A binder for this site has to cover exposed aromatic and aliphatic side chains while accommodating the acidic and basic groups among them, on a surface that is largely helical. The target is a fluoroacetyl-CoA-specific thioesterase-like domain-containing protein from Actinomycetes, and the binder is a nanobody. All structures and binding outcomes here are computed, not measured.

Target sequence: MTAPTTGTDLTALIGTTATVTHTVTAAEAASNWGNGLDVLATPVLLWLGEITAMKVLENDLPEGSMTLGLTHDSAHLAPTPVGETVTLTATLTAVEGSKLQFDVEGRDGQAVVLRGTHGRALVDRARFTARLAARPTS

Starting nanobody: EVQLVESGGGLVQAGGSLRLSCAASGSILLFYLMGWYRQAPGKQRVVVASIDVLGKTDYSNSVKGRFTISRDNAKNTVYLQMNSLKPEDTAVYYCWLLKMFLIEYWGQGTQVTVSS

Predicted starting complex, target first:
Amino acid sequence: MTAPTTGTDLTALIGTTATVTHTVTAAEAASNWGNGLDVLATPVLLWLGEITAMKVLENDLPEGSMTLGLTHDSAHLAPTPVGETVTLTATLTAVEGSKLQFDVEGRDGQAVVLRGTHGRALVDRARFTARLAARPTS
Amino acid sequence: EVQLVESGGGLVQAGGSLRLSCAASGSILLFYLMGWYRQAPGKQRVVVASIDVLGKTDYSNSVKGRFTISRDNAKNTVYLQMNSLKPEDTAVYYCWLLKMFLIEYWGQGTQVTVSS
Repeated sequence: MTAPTTGTDLTALIGTTATVTHTVTAAEAASNWGNGLDVLATPVLLWLGEITAMKVLENDLPEGSMTLGLTHDSAHLAPTPVGETVTLTATLTAVEGSKLQFDVEGRDGQAVVLRGTHGRALVDRARFTARLAARPTS
Repeated sequence: EVQLVESGGGLVQAGGSLRLSCAASGSILLFYLMGWYRQAPGKQRVVVASIDVLGKTDYSNSVKGRFTISRDNAKNTVYLQMNSLKPEDTAVYYCWLLKMFLIEYWGQGTQVTVSS
């Protein structure tokens, strides 16, 4: 993917943190992925981590840009039952060209439930969405 | 599985307004973007507007200032308010949703015709 024009120095934002608090719904339970457990599903927890990382730079990205998830190197350390609250924290730790690295931590009222790193790509939003429109339909 | 159902299309005079709606049935968990593309006769499908999971909007240059995208989280519905319509806006408008892992869902489309 082609990186947006680099008019904004995101390296100055290393250390910036965002937090998201979320109450687990029944729709988010692992039982909806076929395992029968009424606890927060791993894909949803990872998605909440991505949303939190997106918030870190929400107001600072170059005009017309967005970020996309590239990598996850983290562990889902403990279950969180439906109805309980998780808090996600993401911190920008590195900027290398269009690649952004975040530390991500999730906690519920009992424990750390997610810990690790998350990589994102800075991309031009119009170019990315235009590329998707040009894909063959199958 | 997500199904997207568009409504609100139709025939309108130039200068008029329409509001498109797209209701998502099923779960929109893991979504990144919802939005609207359009395809005019004989043309490629192009992006019109998008709104991300945080509510940040983006518009093509041809519709900025005239169209407004919004989302009602309680109804899993995205809207496109189209004001100051021009004949060039005539197209089939498709609702679109992008999830984590680049999984896409498309609506069946709703026709918008703007007469001069």

Numbering is sequential along each chain rather than by an antibody scheme. Substitutions are always in the binder, and each design is compared with the baseline, the best design up to that point.

The design combining Leu30 to Phe and Lys56 to Tyr is predicted to bind less tightly than the starting baseline. In CDR1, Phe30 keeps the leucine's contacts with target Pro43, Val44 and Trp47 and adds Trp33. In CDR2, Tyr56 gains hydrogen bonds to target Glu58 and Asn59. Losses elsewhere, including a hydrogen bond from binder Ser50 to target Arg125, may outweigh these gains.

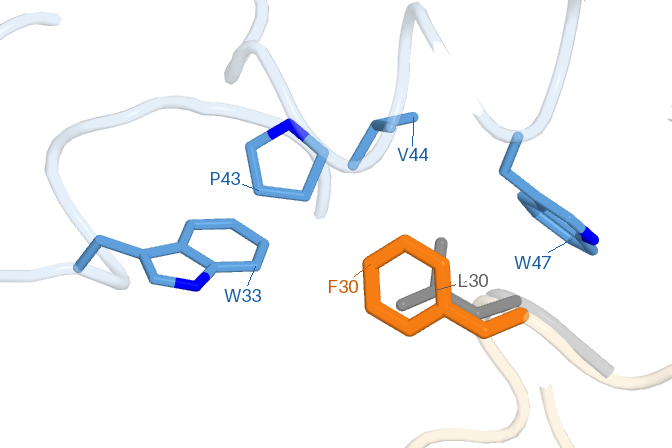
Leu30 to Phe beside target Trp33, Pro43, Val44 and Trp47, with the old side chain gray, the new orange and the target blue. Dashes in these pictures mark polar contacts in a single prediction; the description keeps to bonds found in a majority of the models.

With Leu33 to Phe and Met100 to Leu, the modelled interaction is undermined. Phe33 retains target Met66 and reaches Arg125, but Leu100 in CDR3 gives up the methionine's contacts with target Leu46, Trp47, Glu50 and His72. A shorter, branched chain probably cannot reach as far.

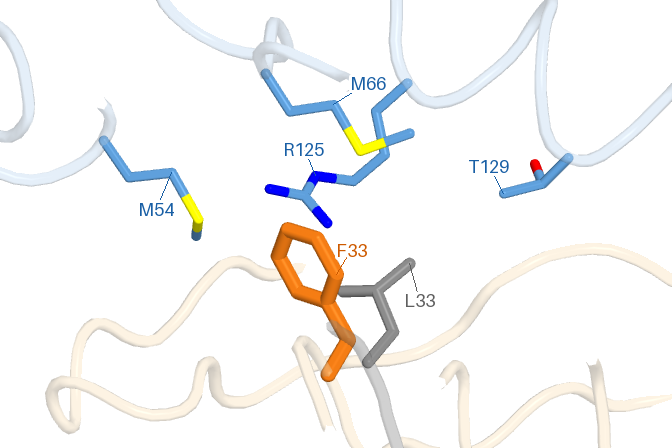
Leu33 to Phe near target Met66 and Arg125.

Asp58 to Gly with Leu98 to Arg is computed to be strongly destabilizing for binding. No reliable pose emerges. The original residues rest against target Arg125 and Phe128, respectively; glycine removes one packing surface, while arginine brings charge to a nonpolar contact.

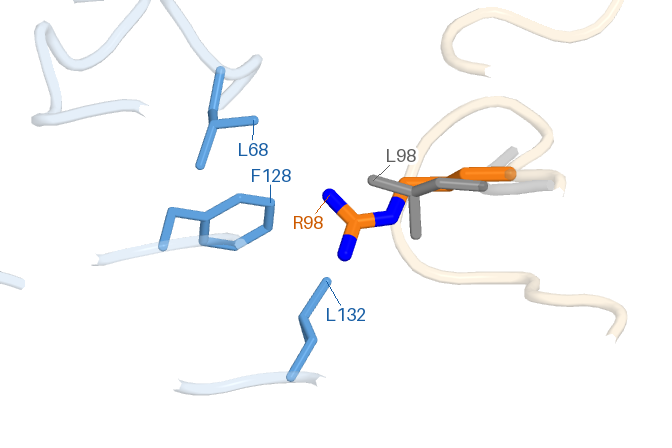
Leu98 to Arg, laid onto the earlier pose, near target Phe128 and Leu132.

For binding, Leu29 to Arg with Tyr32 to Glu is predicted to be beneficial, and this becomes the baseline. Arg29 preserves packing against target Glu28 and Trp47 and adds a salt bridge to Glu28. Glu32 loses the tyrosine's packing and its hydrogen bond to target Glu50, placing like charges close together. The salt bridge plausibly pays for this, helped by new packing of binder Phe31 on target Trp47.

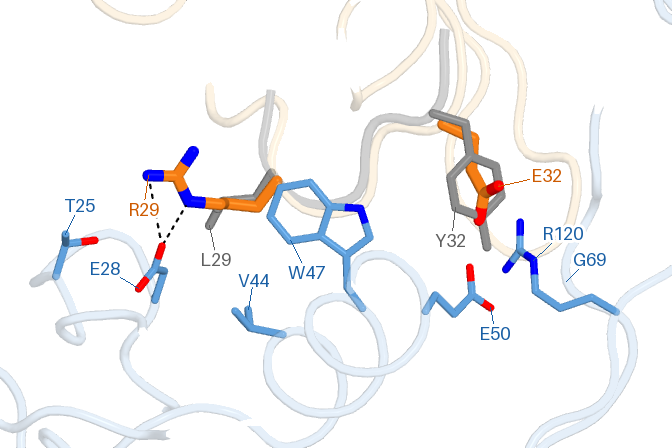
Leu29 to Arg and Tyr32 to Glu with target Glu28, Trp47 and Glu50.

In the design carrying Phe31 to Val and Met100 to Trp, the predicted hold on the target is far weaker. Both original residues touch target Trp47, and the new complex cannot be placed with confidence. Valine may offer too little surface, or the rigid indole too much bulk.

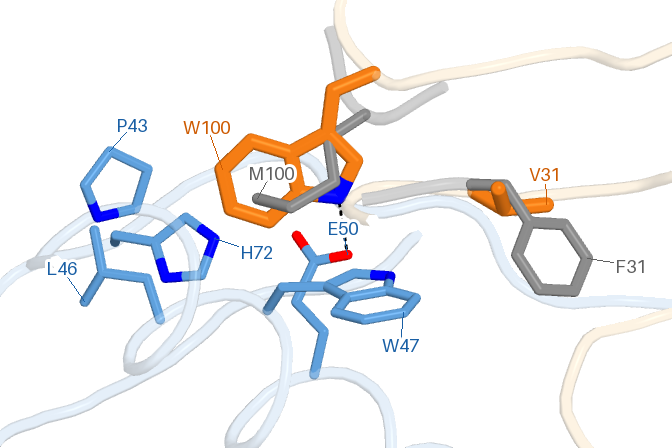
Phe31 to Val and Met100 to Trp around target Trp47 and Glu50.

Together, Val53 to Leu and Leu54 to Ile are expected to make binding much less tight. In the baseline, these CDR2 residues lie along target Trp47, Ile51, Met54, Lys55 and Glu58. The design has no dependable pose despite remaining hydrophobic, which suggests that shape matters here.

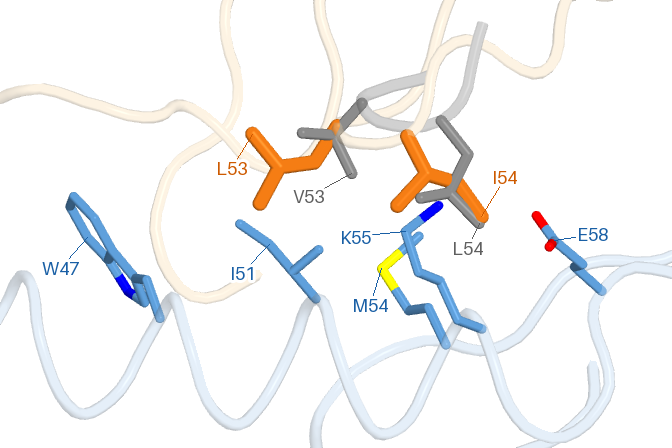
Val53 to Leu and Leu54 to Ile beside target Ile51, Met54 and Lys55.

Through Thr57 to Arg and Glu104 to Leu, the computed interaction is reinforced, and both substitutions join the baseline. Arg57, like the threonine, only grazes target Arg125. Leu104 surrenders a salt bridge to target Arg135 for marginal contact with it and Leu132. Binder Trp106 now packs against target Thr137, but the contacts do not clearly explain the gain.

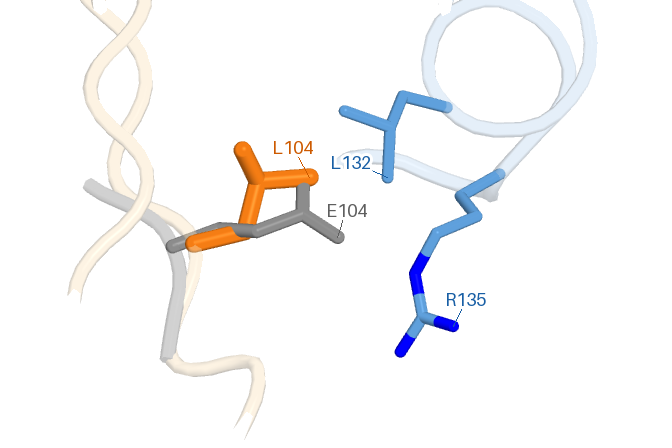
Glu104 to Leu near target Leu132 and Arg135.

The predicted verdict on Arg29 to Tyr with Leu98 to Gln is a large loss of binding. No credible pose is found. Tyrosine cannot form the salt bridge to target Glu28, and glutamine offers a polar amide where leucine meets target Phe128; either could be responsible.

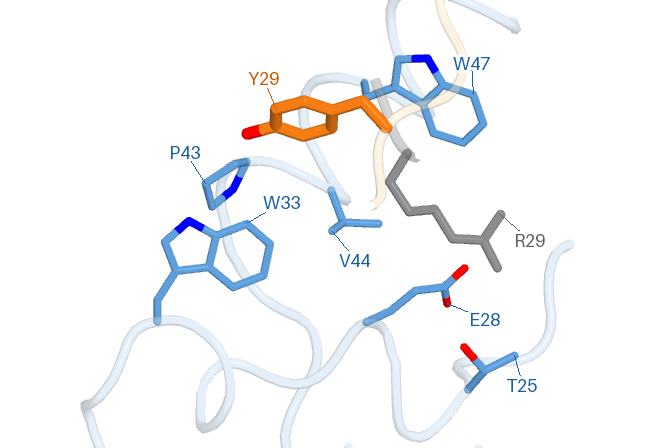
Arg29 to Tyr near target Glu28 and Trp47.

Leu30 to Ile with Asp52 to Gly is modelled as highly detrimental. Ile30 keeps target Val44 and Trp47 but loses Pro43, and Gly52 forfeits the salt bridge to target Arg125. A new bridge from binder Glu32 to target Arg120 apparently does not compensate.

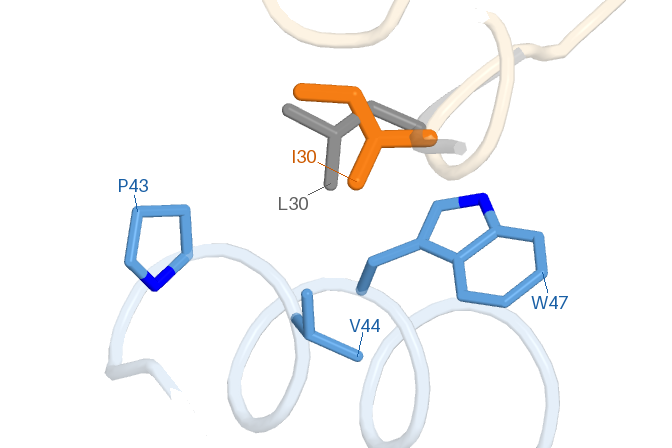
Leu30 to Ile beside target Pro43, Val44 and Trp47.

With Phe31 to Ala and Leu98 to Ile, the binder's predicted grip is weaker. Ile98 keeps target Phe128 and adds Leu132, whereas Ala31 loses the backbone hydrogen bond to target Trp47. Binder Leu30 also leaves target Pro43. Since alanine retains the same backbone groups, CDR1 has probably settled differently.

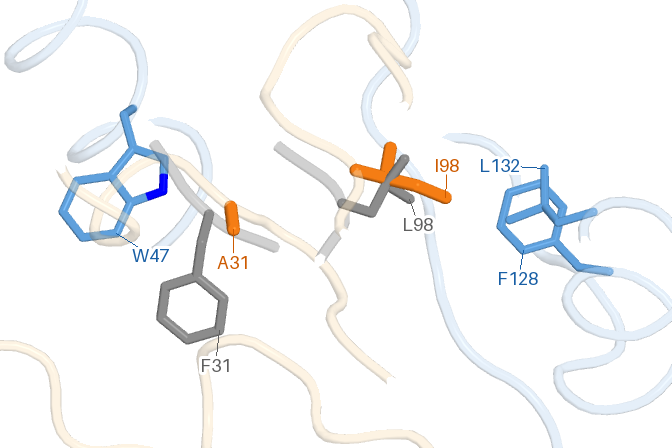
Phe31 to Ala and Leu98 to Ile with target Trp47, Phe128 and Leu132.

The design with Arg29 to Lys and Ser50 to Glu is expected to bind far less tightly, and yields no trustworthy pose. Lysine keeps the charge facing target Glu28 but lacks the broad guanidinium group. Glutamate may be too long for the place where serine hydrogen-bonds to target Arg125.

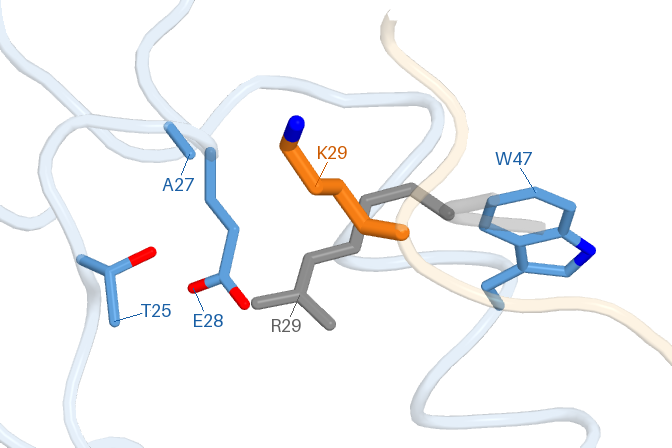
Arg29 to Lys near target Glu28 and Trp47.

Owing to Arg57 to Phe and Leu104 to Ile, the modelled interaction is weakened. Position 57 still scarcely meets target Arg125, while Ile104 packs against target Arg135 in place of the leucine's glancing contacts. These small differences do not account for the decline.

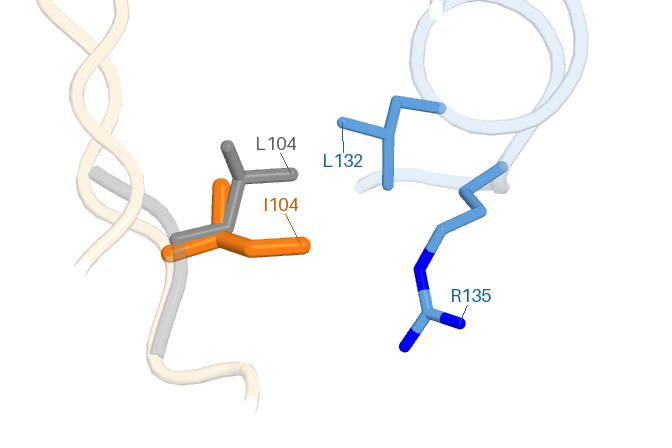
Leu104 to Ile near target Leu132 and Arg135.

Ser50 to Glu with Lys56 to Tyr is predicted to destabilize binding severely. Binder Glu50 forms a salt bridge with target Arg125, and Tyr56 packs against it, but the hydrogen bonds from both positions disappear. Binder Arg29 also leaves target Trp47. Charge complementarity seems a poor replacement for the original geometry.

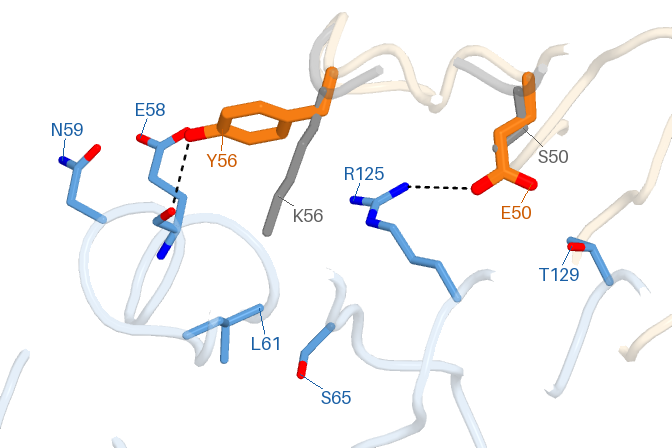
Ser50 to Glu and Lys56 to Tyr around target Arg125.

For computed binding, Arg29 to His with Leu54 to Tyr is very damaging. His29 contacts target Val44 instead of Glu28 and Trp47, so the salt bridge is lost. Tyr54 keeps target Met54 and Lys55 and hydrogen-bonds to the Ile51 backbone, but loses Glu58.

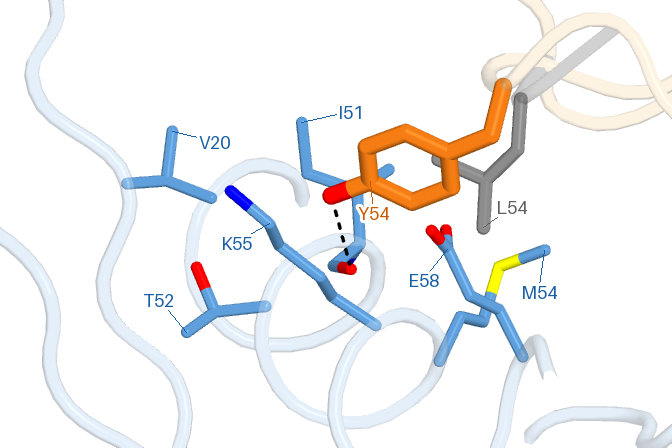
Leu54 to Tyr beside target Ile51, Met54, Lys55 and Glu58.

In the design with Ile28 to Met and Leu33 to Asn, the predicted hold is much weaker. Neither residue at binder position 28 makes persistent contact, while Asn33 loses the packing on target Met66. The pose shifts and binder Arg29 loses its salt bridge, suggesting that Leu33 may help seat the nanobody.

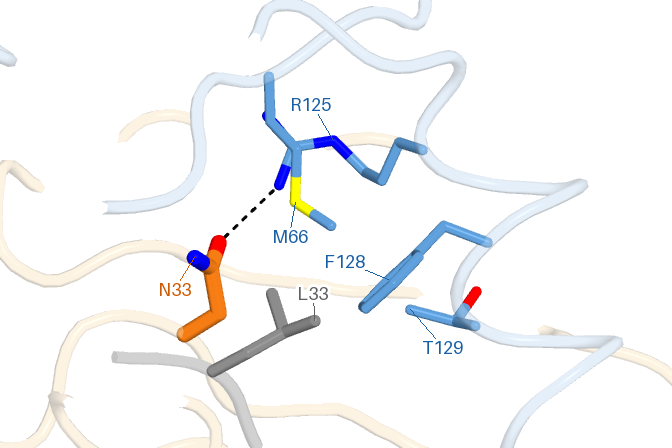
Leu33 to Asn near target Met66 and Arg125.

Combined, Ser50 to Asp and Val53 to Leu are predicted to loosen binding greatly. Leu53 adds target Trp47 to its contacts with Ile51 and Met54. Asp50, like glutamate before it, trades the serine's hydrogen bonds for a salt bridge to target Arg125, and may crowd negative charge near binder Asp52.

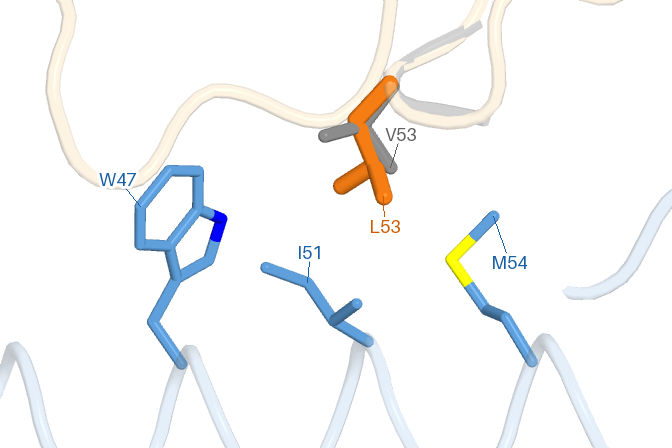
Val53 to Leu beside target Trp47, Ile51 and Met54.

When Leu30 to Phe and Lys56 to Tyr are applied to the current baseline, the modelled interaction is badly undermined. Phe30 now loses target Pro43, and Tyr56 exchanges a backbone hydrogen bond to target Arg125 for packing. Binder Arg29 and Phe31 lose contacts with target Trp47, so the larger rings may disturb their neighbours.

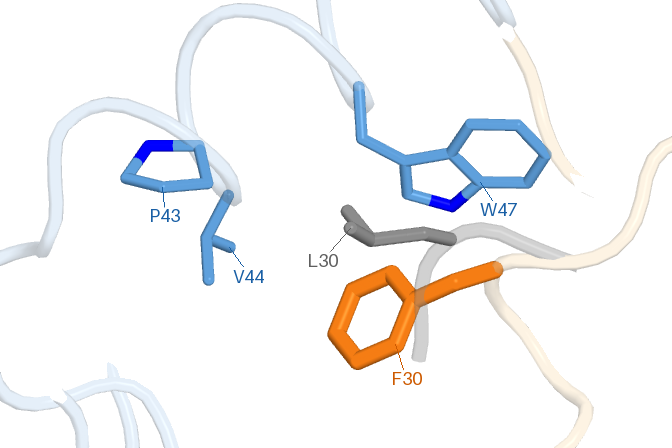
Leu30 to Phe near target Pro43, Val44 and Trp47.

Leu30 to Gln with Phe31 to Leu is computed to destabilize binding. Leu31 preserves the backbone hydrogen bond to target Trp47. Gln30 retains Trp47 but loses target Pro43 and Val44, consistent with a polar group suiting this hydrophobic patch poorly.

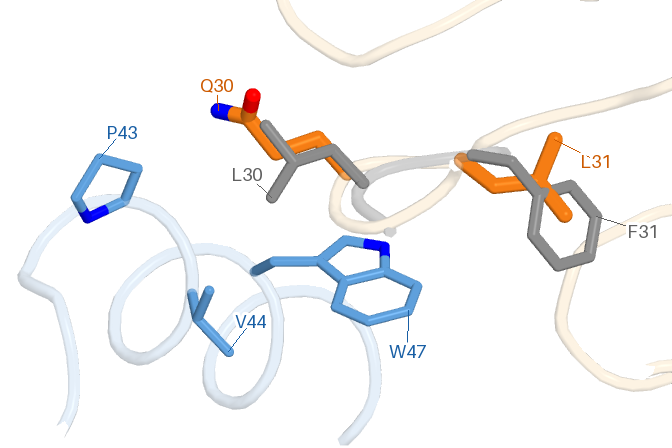
Leu30 to Gln and Phe31 to Leu with target Pro43, Val44 and Trp47.

The best design overall carries Leu29 to Arg, Tyr32 to Glu, Thr57 to Arg and Glu104 to Leu. Its interface is confidently modelled, and its predicted binding is far better than that of the start.

Final nanobody: EVQLVESGGGLVQAGGSLRLSCAASGSIRLFELMGWYRQAPGKQRVVVASIDVLGKRDYSNSVKGRFTISRDNAKNTVYLQMNSLKPEDTAVYYCWLLKMFLILYWGQGTQVTVSS

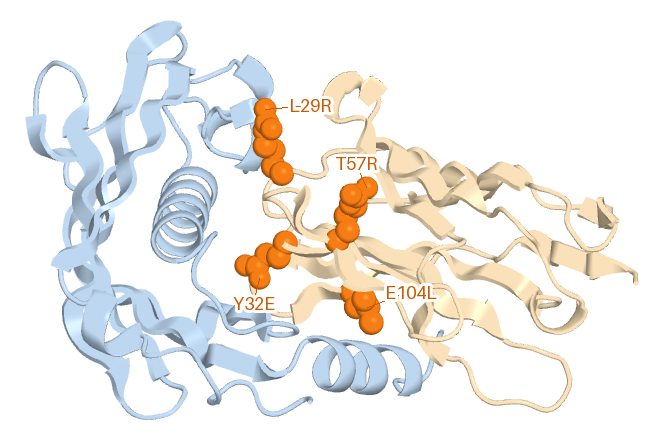
The final complex, with the target pale blue, the binder pale orange and side chains that differ from the start as orange spheres.

Because every substitution has a partner, preferences at single positions remain inferences. Around target Trp47, the predictions favor binder Arg29 bridging to target Glu28, Leu30 covering target Pro43 and Val44, Phe31 supplying a backbone hydrogen bond, and a flexible Met100. Around target Arg125, they favor a small, neutral Ser50, an acidic Asp52, and retention of Lys56 and Asp58. They also favor aliphatic binder residues of the original shape: Leu33 on target Met66, Val53 and Leu54 beside target Met54, and Leu98 on target Phe128. The contacts offer less guidance on binder Glu32, Arg57 and Leu104. The changes to avoid, on these predictions, are acids at binder position 50, polar groups at hydrophobic contacts, and larger rings that gain local contact at the expense of established hydrogen bonds.